Notebook on a nanobody against BamE

The target is the outer membrane protein assembly factor BamE from Bacteroidota.

Target sequence: MSYNPNYPFDKEKWLTNKDKRYELSADIIESKMLIGKTKSEIKQLLGDEGNSDNSDYWNYYLGFRSGFAIIDASVLYNEFEDGKAVKIGQRET

Starting nanobody, numbered straight along the chain: DVQLVESGGGLVQPGGSLRLSCAASESISNIALLAWYRQGPGEQRELVAVITYDGRTQYADSVKGRFTISRDNAKNMVYLLMSNLRPEDTAVYYCNRLYNYPWGQGTQVTVSS

Structure prediction before any mutation:
Amino acid sequence: MSYNPNYPFDKEKWLTNKDKRYELSADIIESKMLIGKTKSEIKQLLGDEGNSDNSDYWNYYLGFRSGFAIIDASVLYNEFEDGKAVKIGQRET
Amino acid sequence: DVQLVESGGGLVQPGGSLRLSCAASESISNIALLAWYRQGPGEQRELVAVITYDGRTQYADSVKGRFTISRDNAKNMVYLLMSNLRPEDTAVYYCNRLYNYPWGQGTQVTVSS
């Protein structure tokens, strides 16, 4: 089974160590810290990674993880309804 | 909002080569993952290649060894160099941030003798 650290979210670590974001994503998801937030608020928390304001489906890079997928990059996905985040999860590529 | 516009498609014979281009309307330097996708006739859109902010790449098994993704942050360009093309590579090719919407118009690649 894969080792998957679960550290508290830290904005500085998130912004400065993109390849280790997967260590923070479980806290983001489990705390529900993004649920109900606007796109602008999420950009303030996670930064601007080129997600479109016109899109209800955003993602953030989490780093590469070992796995069986053809492309091993992980992303934190965000789904919006009426401009507010309603679903947050993690996806392997 | 960053807009990505694909170009460089065309008709090519099996075994041939093409380079697709993707021009961004703004800086791509902050975009961690950029990708090429394709959609063949009657098929679902599939991920073809991914490139990270620092140039690491991954490819679908069907194109490994034949396709090369690259990015030029200074020119706000993403490229897909395709070689040894096969009829099954026939598709509309799309450039986008990984798992992002909306999609551009794409660029048609047709591999036919």

The structures and the binding outcomes in these notes are all computed by a structure prediction model; none is measured.

Round 1 tests Y53A in CDR2. The variant scores far below the starting design, which remains the current lead. In that lead, the binder's Tyr53 lies against the target's Lys18 and Tyr61 and hydrogen-bonds to the target's Asp19. With alanine, the model finds no placement it trusts, so there are no new contacts to compare. A likely reason is that alanine has neither the ring nor the hydroxyl needed to replace those contacts.

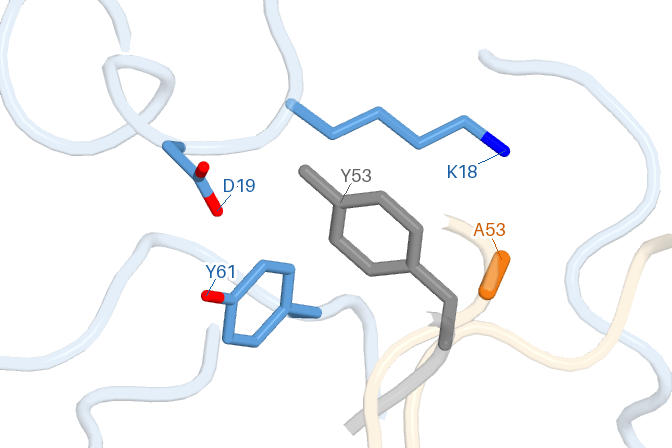
Close-up of Y53A near target residues Lys18, Asp19 and Tyr61, with the old side chain in gray, the new one in orange and the target's residues in blue. Dashes in these pictures mark polar contacts in a single prediction; the discussion ignores those that don't recur across predictions.

Round 2 changes three CDR3 residues together: R97H + L98H + Y101H. Predicted binding is about level with the starting design, which stays the current lead. The old Arg97 side chain hydrogen-bonds to the target's Asn51 and to the backbone of Glu49 and Asn59; His97 keeps only contact with Gly50. His98 turns from Thr93 to Glu49 and Gly50, while His101 loses Tyr101's contact with the target's Tyr57. Nearby CDR2 residues gain contact with Ile70, which may offset some of the loss.

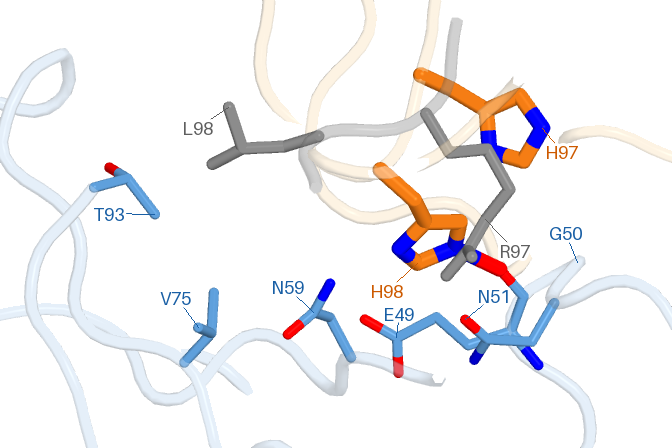
Close-up of R97H and L98H, with target residues Glu49, Gly50, Asn51, Asn59, Val75 and Thr93.

Round 3 makes the single mutation T57G in CDR2. It comes out ahead in the prediction and becomes the current lead. Neither the old threonine nor the new glycine has a lasting contact with the target, and the neighboring Gln58 even loses its contact with the target's Ile71. The contacts therefore do not explain the gain. Glycine is smaller and more flexible, which might help the loop settle, but that is only a guess.

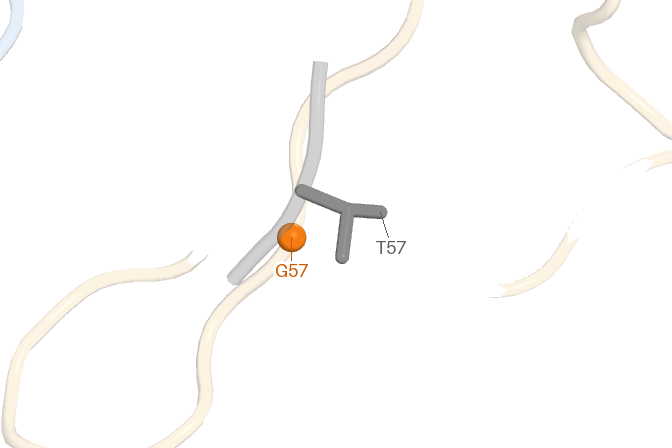
Close-up of T57G, where no target residue is close enough to be drawn.

Round 4 combines T52I + Y59P in and beside CDR2 with Y99R in CDR3. The trio scores above the current lead and replaces it. Thr52 had touched the target's Phe64; Ile52 instead lies against Tyr61 and Ile70, a greasy fit that plausibly helps. Position 59 has only slight contact with the target's helix before and after. Tyr99 had met Val75, Arg91 and Thr93, whereas Arg99 only grazes Thr93. Because the three arrive together, none can be given the credit.

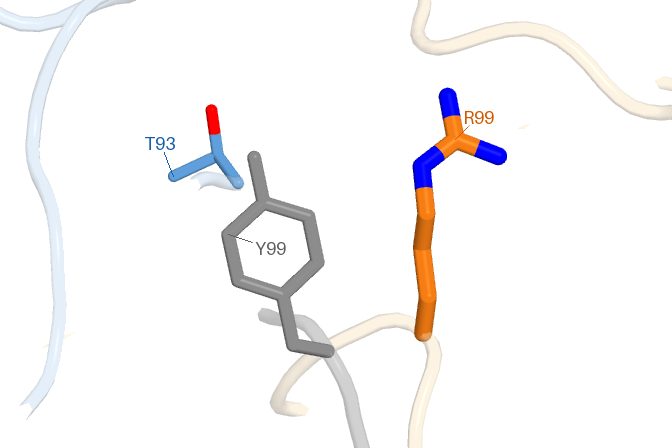
Close-up of Y99R beside the target's Thr93, with the old binder laid onto the new pose.

Round 5 pairs L33F in CDR1 with L98I in CDR3. The result is no real change in predicted binding, and the current lead stays. Leu33 touches the target's Tyr61 and Thr93; Phe33 keeps both and adds Ala73. Ile98 holds the same Val75 and Thr93 contacts as Leu98. These swaps keep the side chains nonpolar, which fits the flat result. Arg99 also moves against the target's Arg91, placing two positive charges close together.

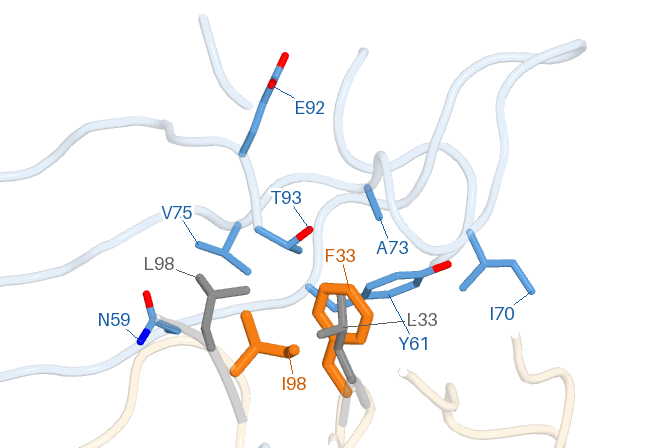
Close-up of L33F and L98I, with target residues Asn59, Tyr61, Ile70, Ala73, Val75, Glu92 and Thr93.

Round 6 pairs V50I with R56S, both in CDR2. Predicted binding is far weaker, so the current lead is kept. In the lead, Val50 rests on the target's Ile70 and Ile71, while Arg56 forms a salt bridge with Asp19 and also touches Ile70. The variant has no dependable predicted placement. Serine carries no charge and cannot remake the salt bridge, a plausible cause, although the round does not separate it from V50I.

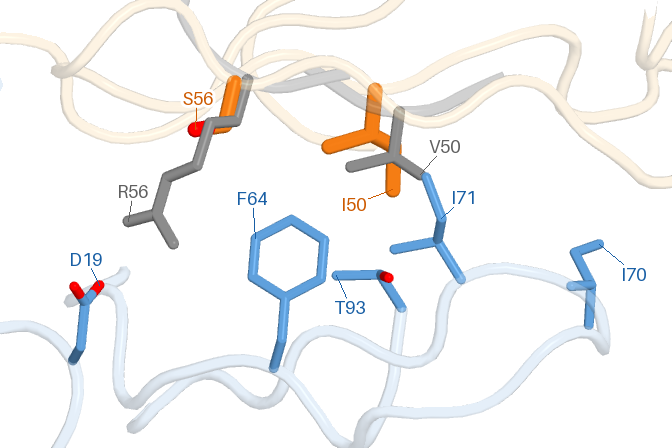
Close-up of V50I and R56S, with target residues Asp19, Phe64, Ile70, Ile71 and Thr93.

Round 7 returns to CDR1 with L33Q alone. It scores about the same as the current lead, which is not replaced. Gln33 still lies against the target's Tyr61 but gives up Leu33's contact with Thr93. Elsewhere, Leu98 loses Val75 and Tyr101 loses Asn59, while the backbone of Arg99 gains a hydrogen bond to Asn59. This mixture of losses and gains is consistent with a level outcome, and it suggests that position 33 tolerates a polar side chain.

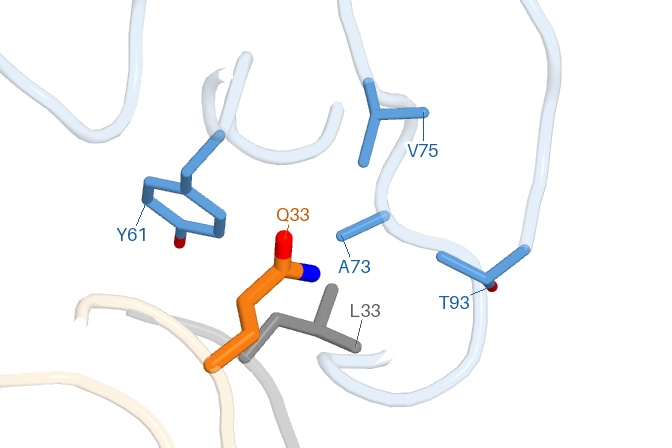
Close-up of L33Q, with target residues Tyr61, Ala73, Val75 and Thr93.

Round 8 is Q58V in CDR2. The mutation is expected to reduce affinity, and the current lead stands. The side chain of Gln58 hydrogen-bonds to the backbone of the target's Ile70 and Ile71 and lies against Ile71. Val58 touches Phe64 instead. Valine's side chain cannot hydrogen-bond, so those links are lost, which probably accounts for the drop. Val50 and Ile52 also lose their contacts with Ile70.

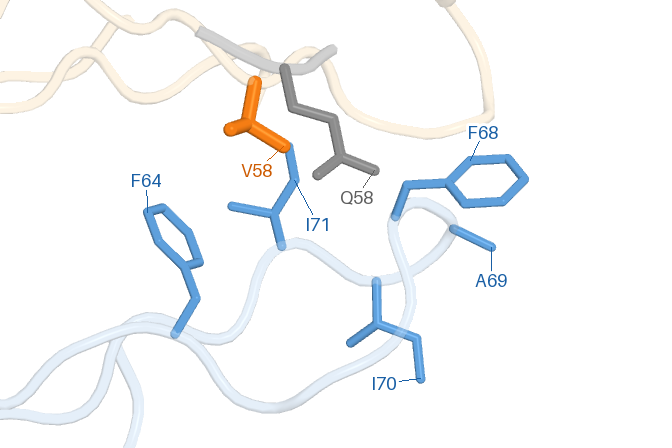
Close-up of Q58V, with target residues Phe64, Phe68, Ala69, Ile70 and Ile71.

Round 9 joins N30Y in CDR1 to G57L in CDR2. The pair falls far behind in the prediction and is not carried forward. Asn30 had touched the target's Glu49, and Gly57 had only a slight contact with Ile70. The model gives no reliable placement for the variant. Both replacements are much bulkier, so crowding is a reasonable suspicion, but the round cannot say which one does the harm.

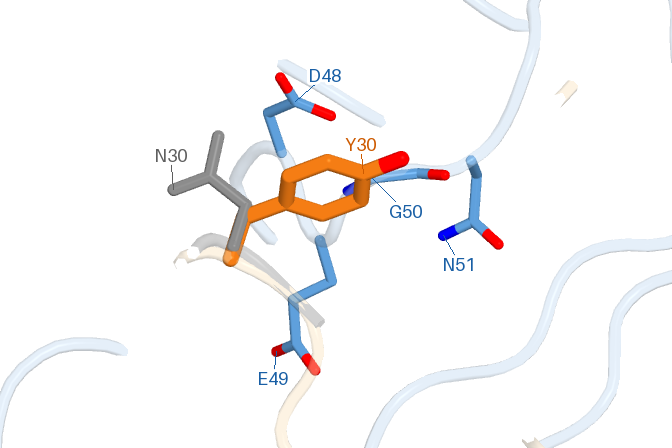
Close-up of N30Y, laid onto the earlier design's pose, with target residues Asp48, Glu49, Gly50 and Asn51.

Round 10 tries Q58W. The current lead keeps its place, since predicted binding is weaker with tryptophan. As in the valine variant, the new side chain touches the target's Phe64 while the hydrogen bonds to the backbone of Ile70 and Ile71 disappear. A large aromatic ring does not make up for them, which supports the idea that the amide of Gln58 matters more here than added greasy surface.

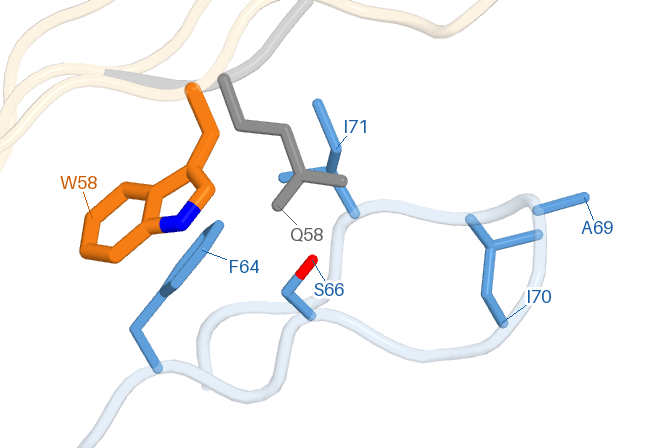
Close-up of Q58W, with target residues Phe64, Ser66, Ala69, Ile70 and Ile71.

Round 11 pairs I52L with R56K, again in CDR2. The pair scores far below the current lead, which remains. Ile52 had met the target's Tyr61 and Ile70, and Arg56 had held its salt bridge with Asp19. No trustworthy pose is predicted for the variant. Lysine keeps the positive charge, so charge alone may not be enough at position 56; the leucine could equally be at fault.

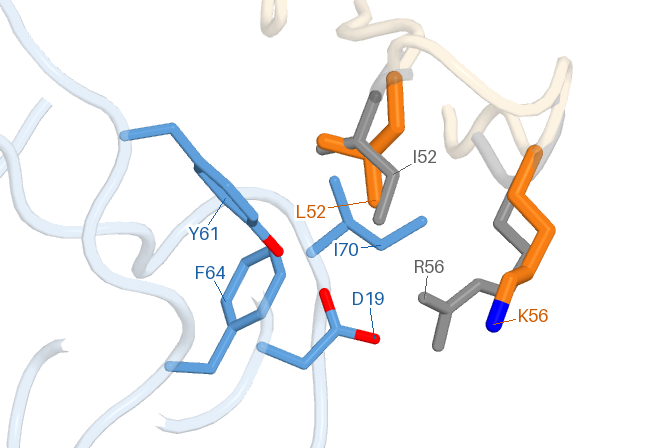
Close-up of I52L and R56K, with target residues Asp19, Tyr61, Phe64 and Ile70.

Round 12 repeats Y53A, now on the improved background. Once more it comes out far behind in the prediction, and the lead is unchanged. Tyr53 here touches the target's Lys18, Asp19 and Tyr61 and hydrogen-bonds to Asp19; the alanine variant again lacks a dependable placement. The same loss of ring and hydroxyl is the likeliest reason, and the earlier mutations evidently do not compensate for it.

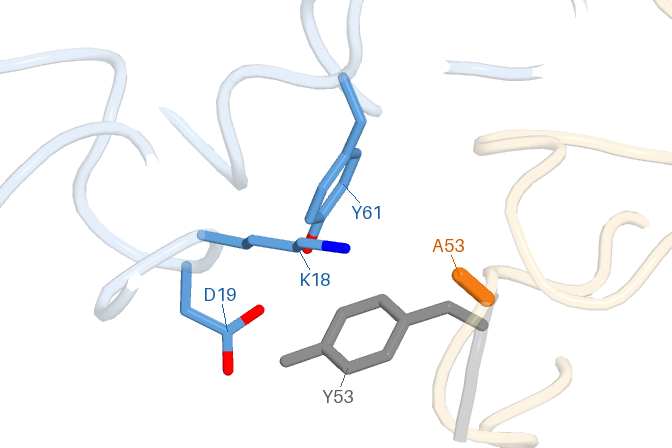
Close-up of Y53A on the later background, with target residues Lys18, Asp19 and Tyr61.

Round 13 makes A32G in CDR1. This variant scores above the current lead and takes over. Ala32 had lain against the target's Glu49 and Tyr61, and Gly32 only skims them. Gln58 gains contact with Ile70, but that is a small change. The contacts do not clearly explain the improvement; a little extra room or flexibility in the loop is possible.

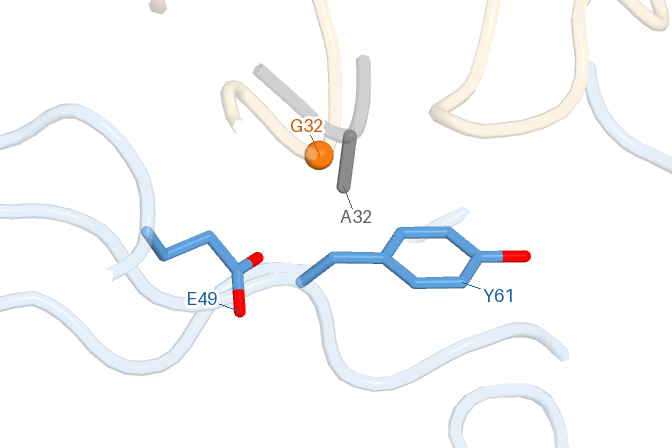
Close-up of A32G, with target residues Glu49 and Tyr61.

Round 14 combines N30D in CDR1 with G57T + Q58S in CDR2. Predicted binding is far weaker, and the current lead is retained. Asn30 had touched the target's Glu49, Gly57 had grazed Ile70, and Gln58 had bonded to the backbone of Ile70 and Ile71. The variant's pose is not reliable. Aspartate would bring a negative charge toward negative Glu49, one possible cost, but the three mutations cannot be told apart.

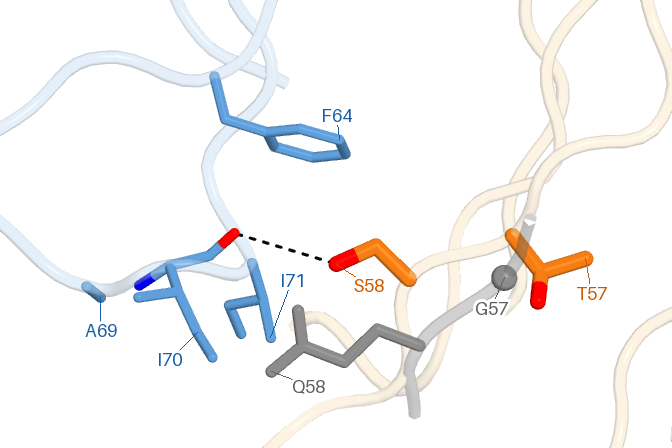
Close-up of G57T and Q58S, with target residues Phe64, Ala69, Ile70 and Ile71.

Round 15 is Y101N in CDR3. It is expected to reduce affinity, so the lead does not change. Tyr101 lies along the target's Tyr57, Trp58 and Asn59, and its side chain hydrogen-bonds to the backbone of Tyr57 and Asn59. Asn101 has no lasting contact with the target. The small polar side chain lacks the aromatic surface that suits this strand, which probably explains the loss.

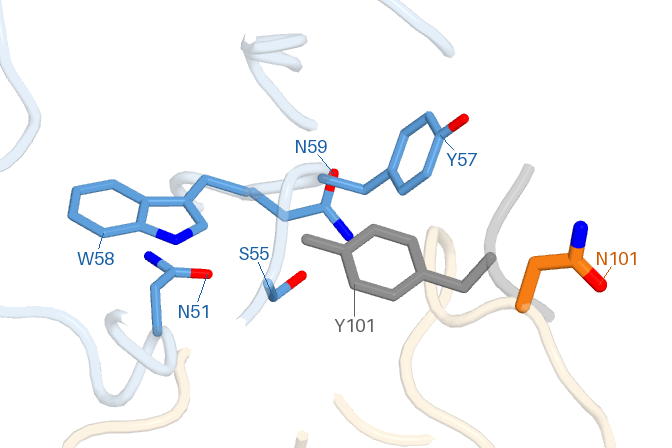
Close-up of Y101N, with target residues Asn51, Ser55, Tyr57, Trp58 and Asn59.

Round 16 pairs L98G with Y101F, both in CDR3. The pair comes out far ahead in the prediction and becomes the current lead. Phe101 gives up the tyrosine's hydrogen bonds but keeps its contacts with the target's Tyr57, Trp58 and Asn59, so the aromatic ring appears to matter more than the hydroxyl. Gly98 gives up most of what Leu98 touched. Elsewhere, Asp1 gains a hydrogen bond to Ser55, and Tyr37 gains contact with Thr93. The two mutations are not tested apart, so the credit stays shared.

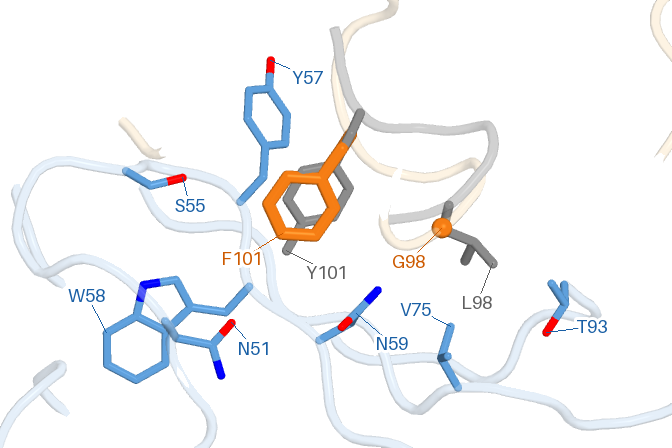
Close-up of L98G and Y101F, with target residues Asn51, Ser55, Tyr57, Trp58, Asn59, Val75 and Thr93.

Round 17 tests A35T in CDR1. It scores below the current lead, which is kept. Ala35 only brushes the target's Thr93, and Thr35 makes firmer contact there. However, the hydrogen bonds from Asp1 to Ser55 and from Asn100 to Asn59 both vanish. The larger side chain may disturb its surroundings, costing more than its own contact brings.

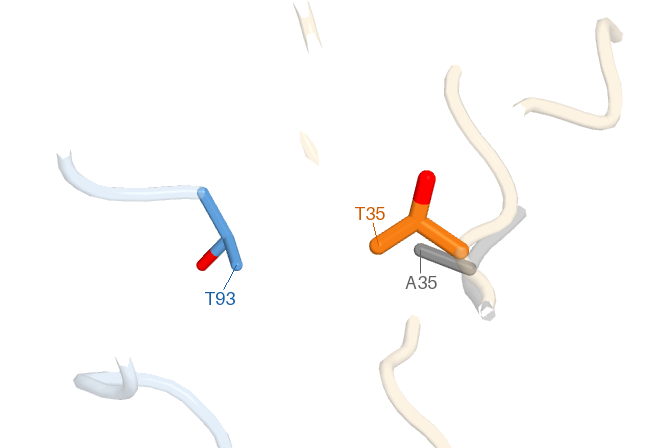
Close-up of A35T beside the target's Thr93.

The best design overall is the lead from round 16, which carries A32G + T52I + T57G + Y59P + L98G + Y99R + Y101F. Its predicted binding is far stronger than that of the starting nanobody.

Final nanobody: DVQLVESGGGLVQPGGSLRLSCAASESISNIGLLAWYRQGPGEQRELVAVIIYDGRGQPADSVKGRFTISRDNAKNMVYLLMSNLRPEDTAVYYCNRGRNFPWGQGTQVTVSS

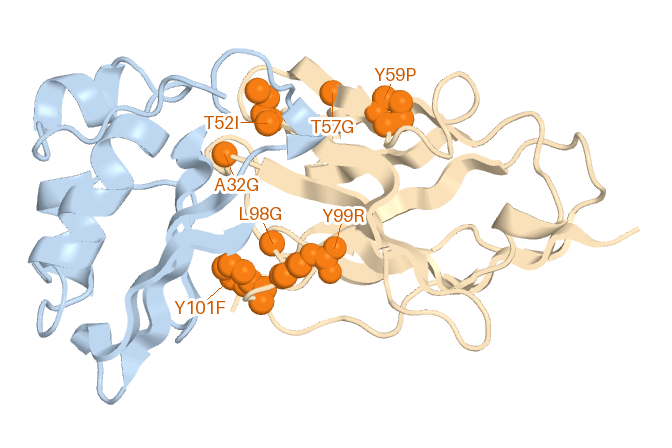
The whole final complex, with the target in pale blue, the binder in pale orange and the side chains that differ from the start as orange spheres.

Taken together, the predictions favor a binder that anchors itself through CDR2 and lays an aromatic CDR3 residue along the target's strand. Position 53 gives the clearest lesson: keep tyrosine, which reaches Lys18, Asp19 and Tyr61, because alanine fails badly on two backgrounds. Position 58 favors glutamine, whose side chain bonds to the backbone of Ile70 and Ile71; valine and tryptophan both lose those bonds and score lower. Position 101 favors an aromatic ring against Tyr57, Trp58 and Asn59. Phenylalanine is part of the largest gain, and asparagine is predicted to be weaker, though histidine in a triple mutation loses the contact without a clear penalty.

Other advice is less certain. Arginine at 56 is best kept for Asp19, since serine and lysine each appear in failed pairs. Valine at 50 and isoleucine at 52 suit the greasy patch around Ile70, but their alternatives were tried only alongside changes at 56. Asparagine at 30 is the safer choice near Glu49, again on combined evidence. Small residues look favorable at 32, 35 and 57, although the contacts do not say why. Position 33 accepts leucine, phenylalanine or glutamine with little change, and glycine at 98 is promising but never isolated. What to avoid is trading Gln58's hydrogen bonds for greasy bulk, removing the ring at 53, or putting a small polar residue at 101.